Biochemist: A proline set in a helix lies at the heart of the site on our target, a DUF4365 domain-containing protein from Actinomycetes. The binder is a nanobody, numbered sequentially along its chain.

Target: MAADDYLLKSPDAGRMGKAAELLVAATCILQSRARINVSTSIIDDEGVDLVFHLREHAATLAVQVKARMSDGLVVKRQRFQANVRNSSFYPRRDLDMLFVYVDVTRGSIAQSWLVPSPDFEANTTVSAKGRRVFSASMSEGSHDKWSEYRLTEGELAPRVVQRLESGDL

Starting nanobody: QVQLQESGGGLVQAGGSLRLSCAASGSISSISIWTWYRQAPGKQREWVATMYSDGLEVYASSVEGRFTLSRDNAKNTVYLQMNSLKPEDTAVYYCNLLGPRRKYWGQGTQVTVSS

Structure prediction before any mutation:
């Protein structure tokens, strides 16, 4: 099954995951004309990959990034699947889960899901392997439970800005 | 509840101009963000331009310099002025309003550029 492929370690998986984080940061900065500033922690063992904030704005938004590549074995028939280890998952208002599908040929984020971590907790259960599974359709007409969080090309930076402006953080 | 209505599409010769409108009914949040997308037959939907809540405009490279956003806050309407149109601009154009909790989509307006 496609979910089992996510459990296998690949020598390249860490490097590709870090590349996706950099692409997220660059995409958000460029698409917002640098309204979004991006930081990383020097030391962070809470699973936070990036922290966003707006210039002259107090609120911050932390994200944990899970990426899948367009040439990856686990991306088949328009489904995105990723695992989050339950033992290290600590939901909070200012932490979102960010799932990104990267088109490696174009070097761009083709789709993403920005999911508040409390919503991710509420909409998942812990699997037999101790993980919360994110499984979403990438099909354009899909109405699965994640479709309200789905972002197409060009929507990610606007949504991050909006999350920071909303007063919920 | 917000509803969006696009208008202004049609058939135009290459090099011509069209102005699209997207009007929102109902109350919209001051932090709402307006975006235009387009979709040509058989292709994925493509981002065209975004107007942020503070008025900043950002454009896709394929349209920058030719397309211009504007808005009329009194009418809750955003406009897309499309100049120097090319056959490659042929698509259904969709208006999107990104509210704090929800996205709203219009039904689309067809733009056809001949020649």
């Amino acid at each position: 099954m496609a979910a089992d492929d996510y459990l296998l370690k690949s020598p390249d998986a860490g490097r590709m995951g870090k590349a996706a984080e950099l692409l997220v940061a660059a995409t958000c900065i460029l698409q917002s004309r640098a309204r979004i500033n991006v930081s990383t922690s020097i030391i962070d063992d809470e699973g936070v990959d990036l922290v966003f904030h707006l210039r002259e704005h107090a609120a911050t938004l932390a994200v944990q990034v899970k990426a899948r590549m367009s040439d990856g074995l686990v991306v088949k028939r328009q489904r995105f699947q990723a695992n989050v280890r339950n033992s290290s998952f600590y939901p909070r208002r200012d932490l979102d889960m960010l799932f990104v599908y990267v088109d490696v040929t174009r070097g761009s984020i083709a789709q993403s899901w920005l999911v508040p971590s409390p919503d991710f907790e509420a909409n998942t259960t812990v699997s037999a392997k101790g993980r919360r599974v994110f499984s979403a359709s990438m099909s354009e007409g899909s109405h699965d439970k994640w479709s309200e969080y789905r972002l197409t090309e060009g929507e990610l930076a606007p949504r991050v800005v909006q999350r920071l402006e909303s007063g919920d953080l | 509840q917000v509803q969006l209505q696009e208008s202004g599409g049609g058939l135009v010769q290459a090099g011509g101009s069209l102005r699209l409108s997207c009007a929102a009914s109902g109350s919209i949040s001051s932090i709402s963000i307006w975006t235009w997308y387009r979709q040509a037959p058989g292709k994925q939907r493509e981002w065209v331009a975004t107007m942020y809540s503070d008025g900043l405009e950002v454009y896709a490279s394929s349209v920058e310099g030719r397309f211009t956003l504007s808005r009329d806050n009194a009418k809750n309407t955003v406009y897309l002025q499309m100049n120097s149109l090319k056959p490659e601009d042929t698509a259904v154009y969709y208006c999107n309003l990104l509210g704090p909790r929800r996205k709203y989509w219009g039904q689309g307006t067809q733009v056809t550029v001949s020649s």

Structural biologist: That is the target's P158, flanked along the helix by E155, R159, Q162 and E165, with R33 and R35 on a nearby loop. All structures and outcomes here are computed, not measured.

Biochemist: Would you expect L98->M, in the binder's CDR3, to destabilise the complex?

Structural biologist: No, it is likely stabilised, and this becomes the incumbent. Methionine keeps leucine's contacts with the target's P158, R159 and Q162, including a backbone hydrogen bond to Q162, and also reaches E155. Its longer, unbranched chain probably follows the helix better.

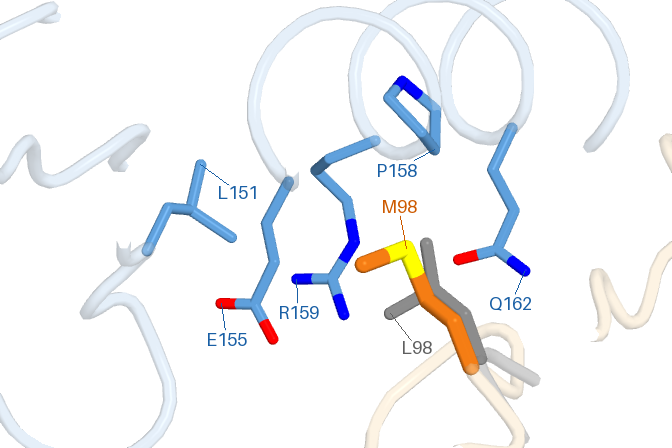
L98->M near the target's E155, P158, R159 and Q162, with the old side chain gray, the new one orange and target residues blue. Each close-up shows one of several predicted models, with close polar atoms joined by dashes; the description keeps to bonds found in a majority of the models.

Biochemist: Does Y52->F, in CDR2, improve binding?

Structural biologist: No, predicted binding is neither better nor worse, so tyrosine stays. Phenylalanine still lies against the target's P158 and V161, but loses the contact with its S32 and the hydrogen bond to its Q31 backbone. The hydroxyl apparently adds little.

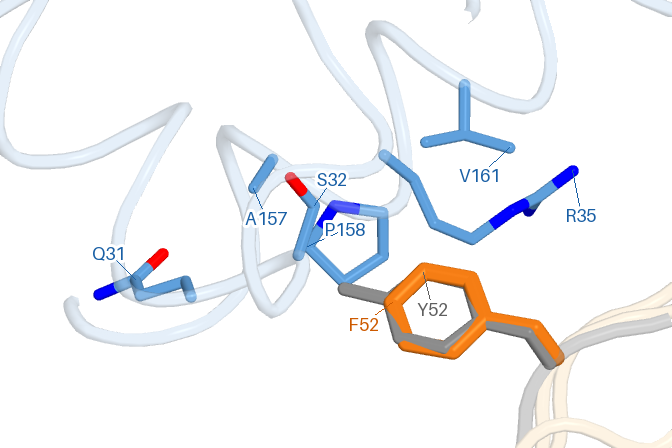
Y52->F beside the target's Q31, S32, P158 and V161.

Biochemist: Rank E57->T/M98->L against the incumbent: which binds more strongly?

Structural biologist: The incumbent, by prediction. Binder position 57, in CDR2, makes no lasting contact either way, while leucine loses side-chain contact with the target's E155 and Q162. That fits the first step, though threonine may share the blame.

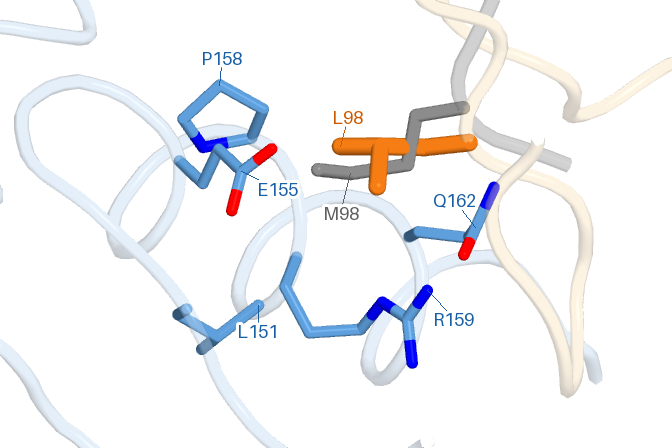
M98->L near the target's E155, P158 and Q162.

Biochemist: If the binder's CDR1 took S32->N, would binding suffer?

Structural biologist: Yes, it is predicted to suffer. Both residues only graze the target's Q162, but the binder's I31 and M98 stop nestling against that glutamine. The larger amide may disturb its neighbours.

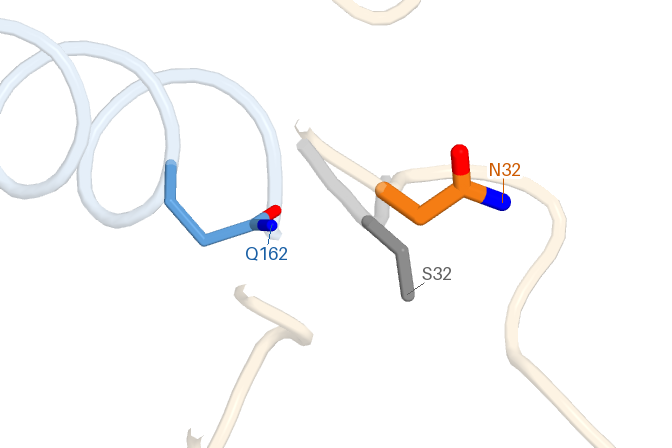
The binder's S32->N beside the target's Q162.

Biochemist: Should E57->P/R101->K keep, gain or lose binding?

Structural biologist: It is likely to gain, and both swaps carry forward. Neither position holds a steady target contact, before or after. Elsewhere, the binder's Y52 meets the target's R35, L56 trades side-chain contact with R35 for a backbone hydrogen bond, and M98 loses side-chain contact with Q162. Proline may stiffen CDR2, but this step cannot separate it from the CDR3 lysine.

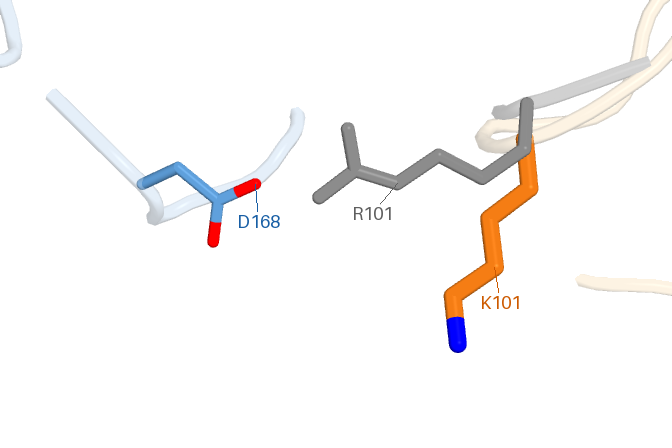
R101->K shown with the target's D168.

Biochemist: Would G99->A, in CDR3, destabilise the complex?

Structural biologist: No, stability likely stays the same, and glycine remains. Its backbone hydrogen-bonds to the target's R159 and Q162, whereas alanine keeps only the bond to R159. A methyl group seems tolerated without helping.

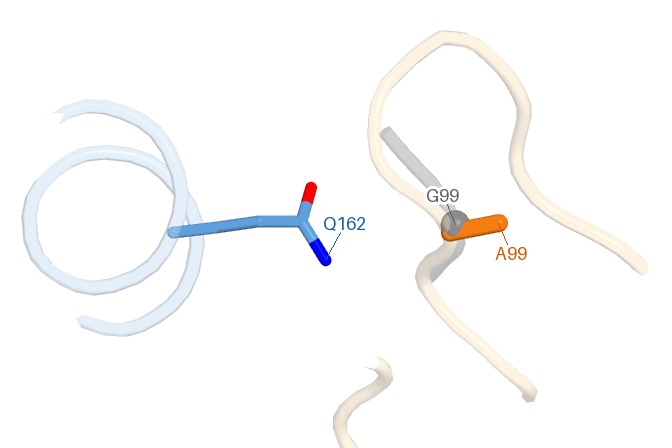
G99->A beside the target's Q162.

Biochemist: Is M98->L alone an improvement?

Structural biologist: No, a predicted regression. Leucine regains side-chain contact with the target's Q162 but gives up E155, and the binder's G99 loses its bond to R159. This again suggests that methionine's reach matters.

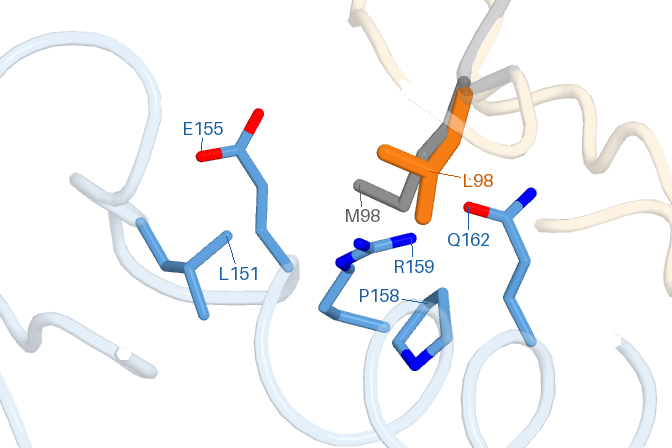
M98->L among the target's E155, P158, R159 and Q162.

Biochemist: Which ranks higher, M98->Y or the incumbent?

Structural biologist: The incumbent is expected to bind more strongly. Tyrosine touches the target's P158 and even hydrogen-bonds to E155, but loses R159 and the backbone bond to Q162, while G99 also releases R159. Reaching E155 is therefore not enough; a rigid ring probably unsettles the CDR3 backbone.

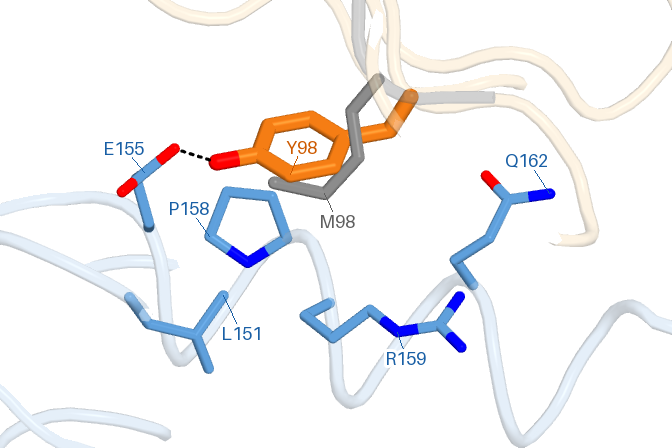
M98->Y near the target's E155, P158, R159 and Q162.

Biochemist: Would binding suffer with T50->S, in CDR2?

Structural biologist: Yes, the prediction is weaker binding. Threonine just brushes the target's P158, and serine has no lasting contact. The missing methyl may fill space or support the binder's strand, since so faint a contact hardly explains the loss.

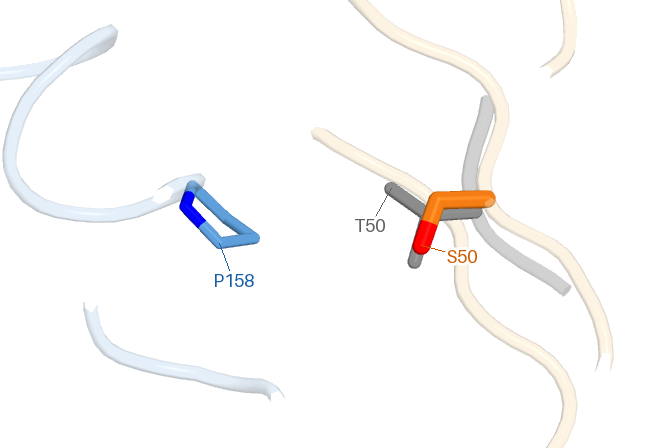
T50->S beside the target's P158.

Biochemist: What do you expect from P57->E/M98->L: binding kept, gained or lost?

Structural biologist: A large loss is likely. Leucine again lets go of the target's E155. Glutamate 57 makes no steady contact, but the binder's Y52 and L56 both lose the target's R35. Since M98->L alone costs less, proline appears to help, perhaps by shaping CDR2.

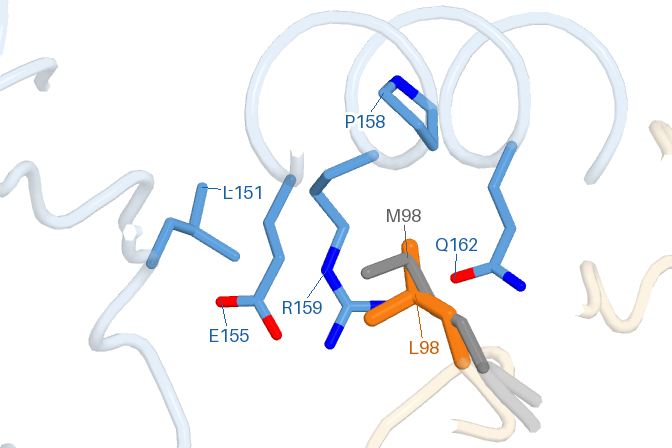
M98->L shown with the target's E155, P158 and R159.

Biochemist: Would I31->V, in the binder's CDR1, destabilise the complex?

Structural biologist: No, modelled stability is about level, and isoleucine stays. Valine keeps the backbone bond to the target's Q162 and touches E165, but its shorter side chain misses Q162 and S166. Those contacts seem dispensable.

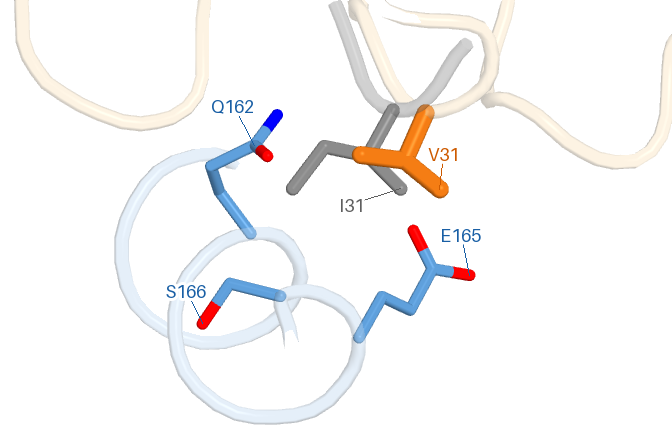
I31->V near the target's Q162, E165 and S166.

Biochemist: Does M98->T improve on the incumbent?

Structural biologist: No, it is computed to be a regression. Threonine touches the target's Q162 and keeps the backbone bond there, but loses E155, P158 and R159, and G99's bond to R159 goes too. It looks too short to span the helix surface.

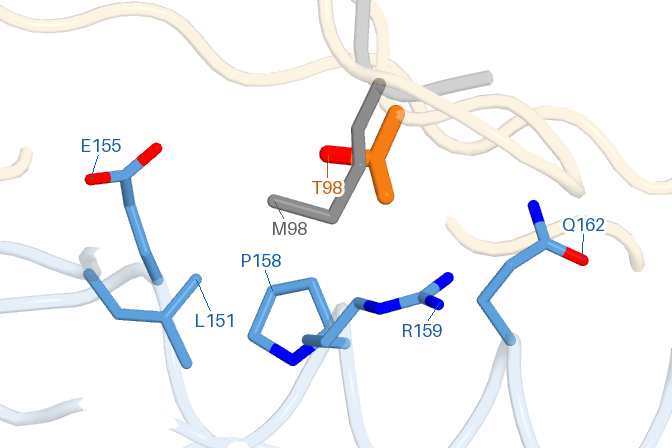
M98->T among the target's E155, P158, R159 and Q162.

Biochemist: How does L56->D, in CDR2, rank against the incumbent?

Structural biologist: They look equivalent in the predictions, so leucine stays. Aspartate keeps the backbone bond to the target's R35 and adds a salt bridge to it. The attraction may only repay the cost of pulling water off both charges.

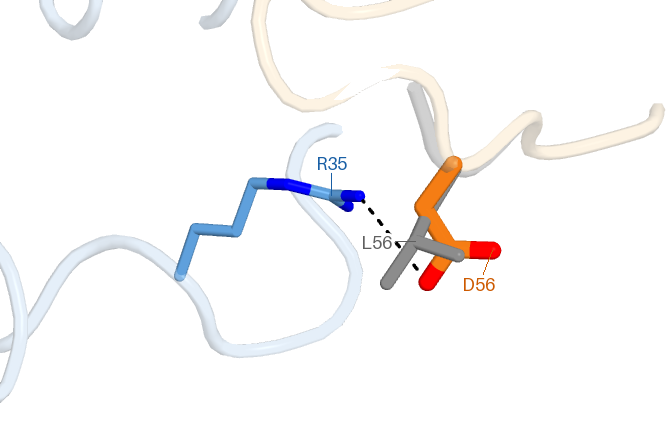
L56->D beside the target's R35.

Biochemist: If I33->N/S53->E were made in the binder, would binding suffer?

Structural biologist: Yes, predicted binding falls sharply. In the incumbent, CDR1's I33 rests on the target's P158 and CDR2's S53 hydrogen-bonds to E165. The variant cannot be placed reliably, so its contacts are unknown. Asparagine removes a hydrophobic partner for the proline, and glutamate could repel E165; either or both may be responsible.

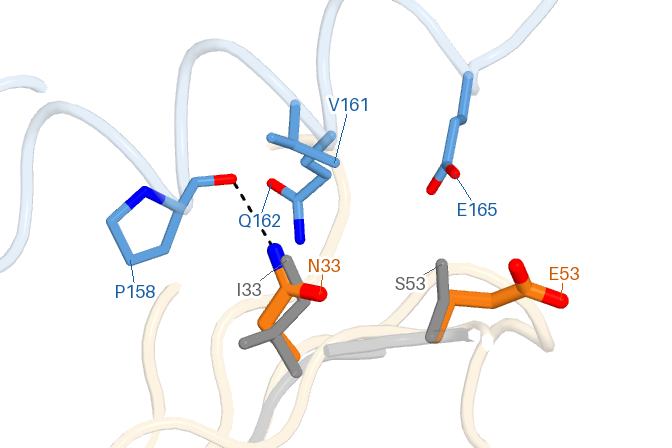
I33->N/S53->E with the target's P158, V161, Q162 and E165.

Biochemist: On the present incumbent, does Y52->F keep, gain or lose binding?

Structural biologist: It likely keeps it, and is not adopted. The ring holds its contacts with the target's S32, R35, P158 and V161, losing only its hydrogen bond to the Q31 backbone. Again the hydroxyl looks optional.

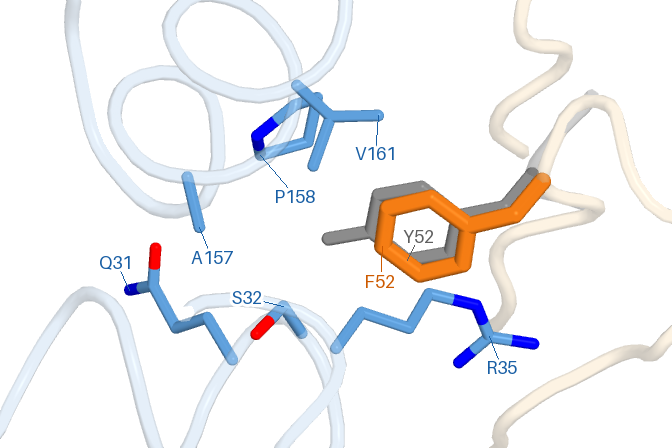
Y52->F among the target's Q31, S32, R35, P158 and V161.

Biochemist: Would L56->E destabilise the complex?

Structural biologist: No, stability is likely unchanged, and leucine remains. Glutamate keeps the backbone bond to the target's R35 without forming a salt bridge. With three side chains faring alike, this position seems to act mainly through its backbone.

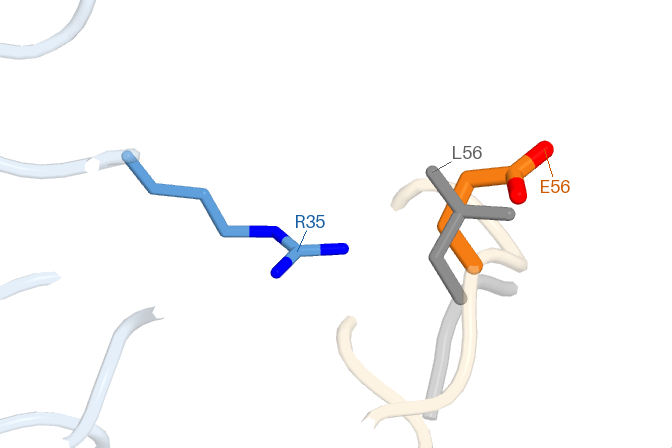
L56->E beside the target's R35.

Biochemist: Is Y52->S an improvement?

Structural biologist: Yes, a large predicted improvement, and the new incumbent. Of tyrosine's target partners, Q31, S32, R35, P158 and V161, serine keeps only P158, and the nanobody shifts. The binder's I33 now also meets the target's R159 and Q162, and the binder's T35 hydrogen-bonds to E155. In exchange, L56 loses its bond to the target's R35, and V58 and E64 release the target's R33. I infer that either aromatic ring props the nanobody away from a better fit on the helix.

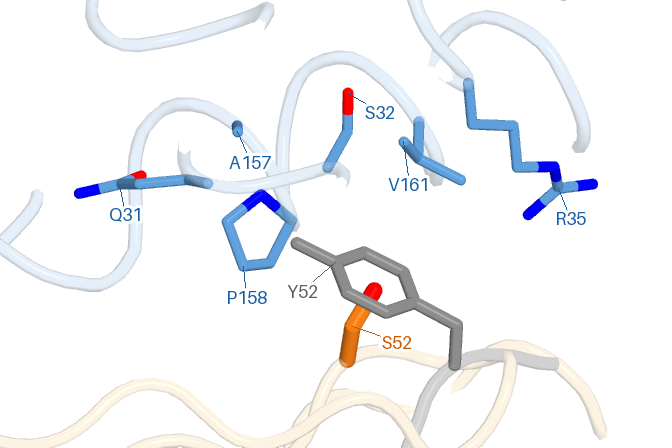
Y52->S near the target's Q31, S32, R35, P158 and V161.

Biochemist: Rank P100->L, in CDR3, against that incumbent.

Structural biologist: Neither is predicted to be stronger, so proline stays. Its backbone bond to the target's R159 gives way to a leucine contact with Q162, and the binder's K101 loses a salt bridge with D168. The changes seem to cancel.

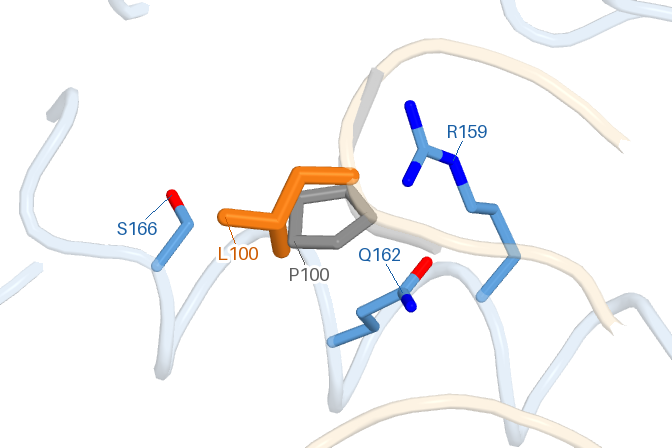
P100->L near the target's R159, Q162 and S166.

Biochemist: Which design is best overall?

Structural biologist: The one carrying Y52->S/E57->P/L98->M/R101->K. It is predicted to bind far better than the start, with a confidently modelled interface.

Final nanobody: QVQLQESGGGLVQAGGSLRLSCAASGSISSISIWTWYRQAPGKQREWVATMSSDGLPVYASSVEGRFTLSRDNAKNTVYLQMNSLKPEDTAVYYCNLMGPKRKYWGQGTQVTVSS

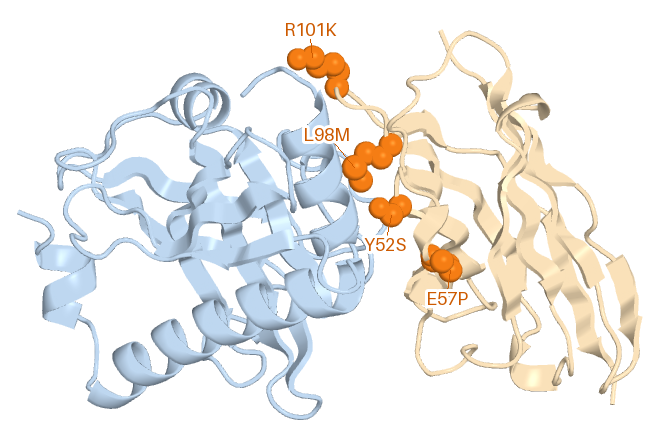
The final complex, with the target pale blue, the binder pale orange and side chains that differ from the start as orange spheres.

Biochemist: So what does this target want from a binder?

Structural biologist: The predictions favor close coverage of its helix from E155 to S166. At binder position 98 they prefer long, flexible methionine, which ends up against the target's L151 and E155 with a backbone bond to Q162. At 52 they prefer small serine to a ring. The binder's I33 and T50 provide branched side chains against P158, while its T35 and S53 offer neutral hydroxyls to E155 and E165.

Around that core, the binder's D54 and K101 pair with the target's R35 and D168, though neither bridge is tested alone. Proline at 57 appears to help indirectly, and binder positions 31, 56, 99 and 100 tolerate the swaps tried, with no gain from an acid at 56.

The predictions argue against leucine, tyrosine or threonine at binder position 98, asparagine at 32, serine at 50, and asparagine at 33 combined with glutamate at 53. Above all, they favor side chains that let the nanobody settle onto the helix, even at the cost of some contacts with the neighbouring loop.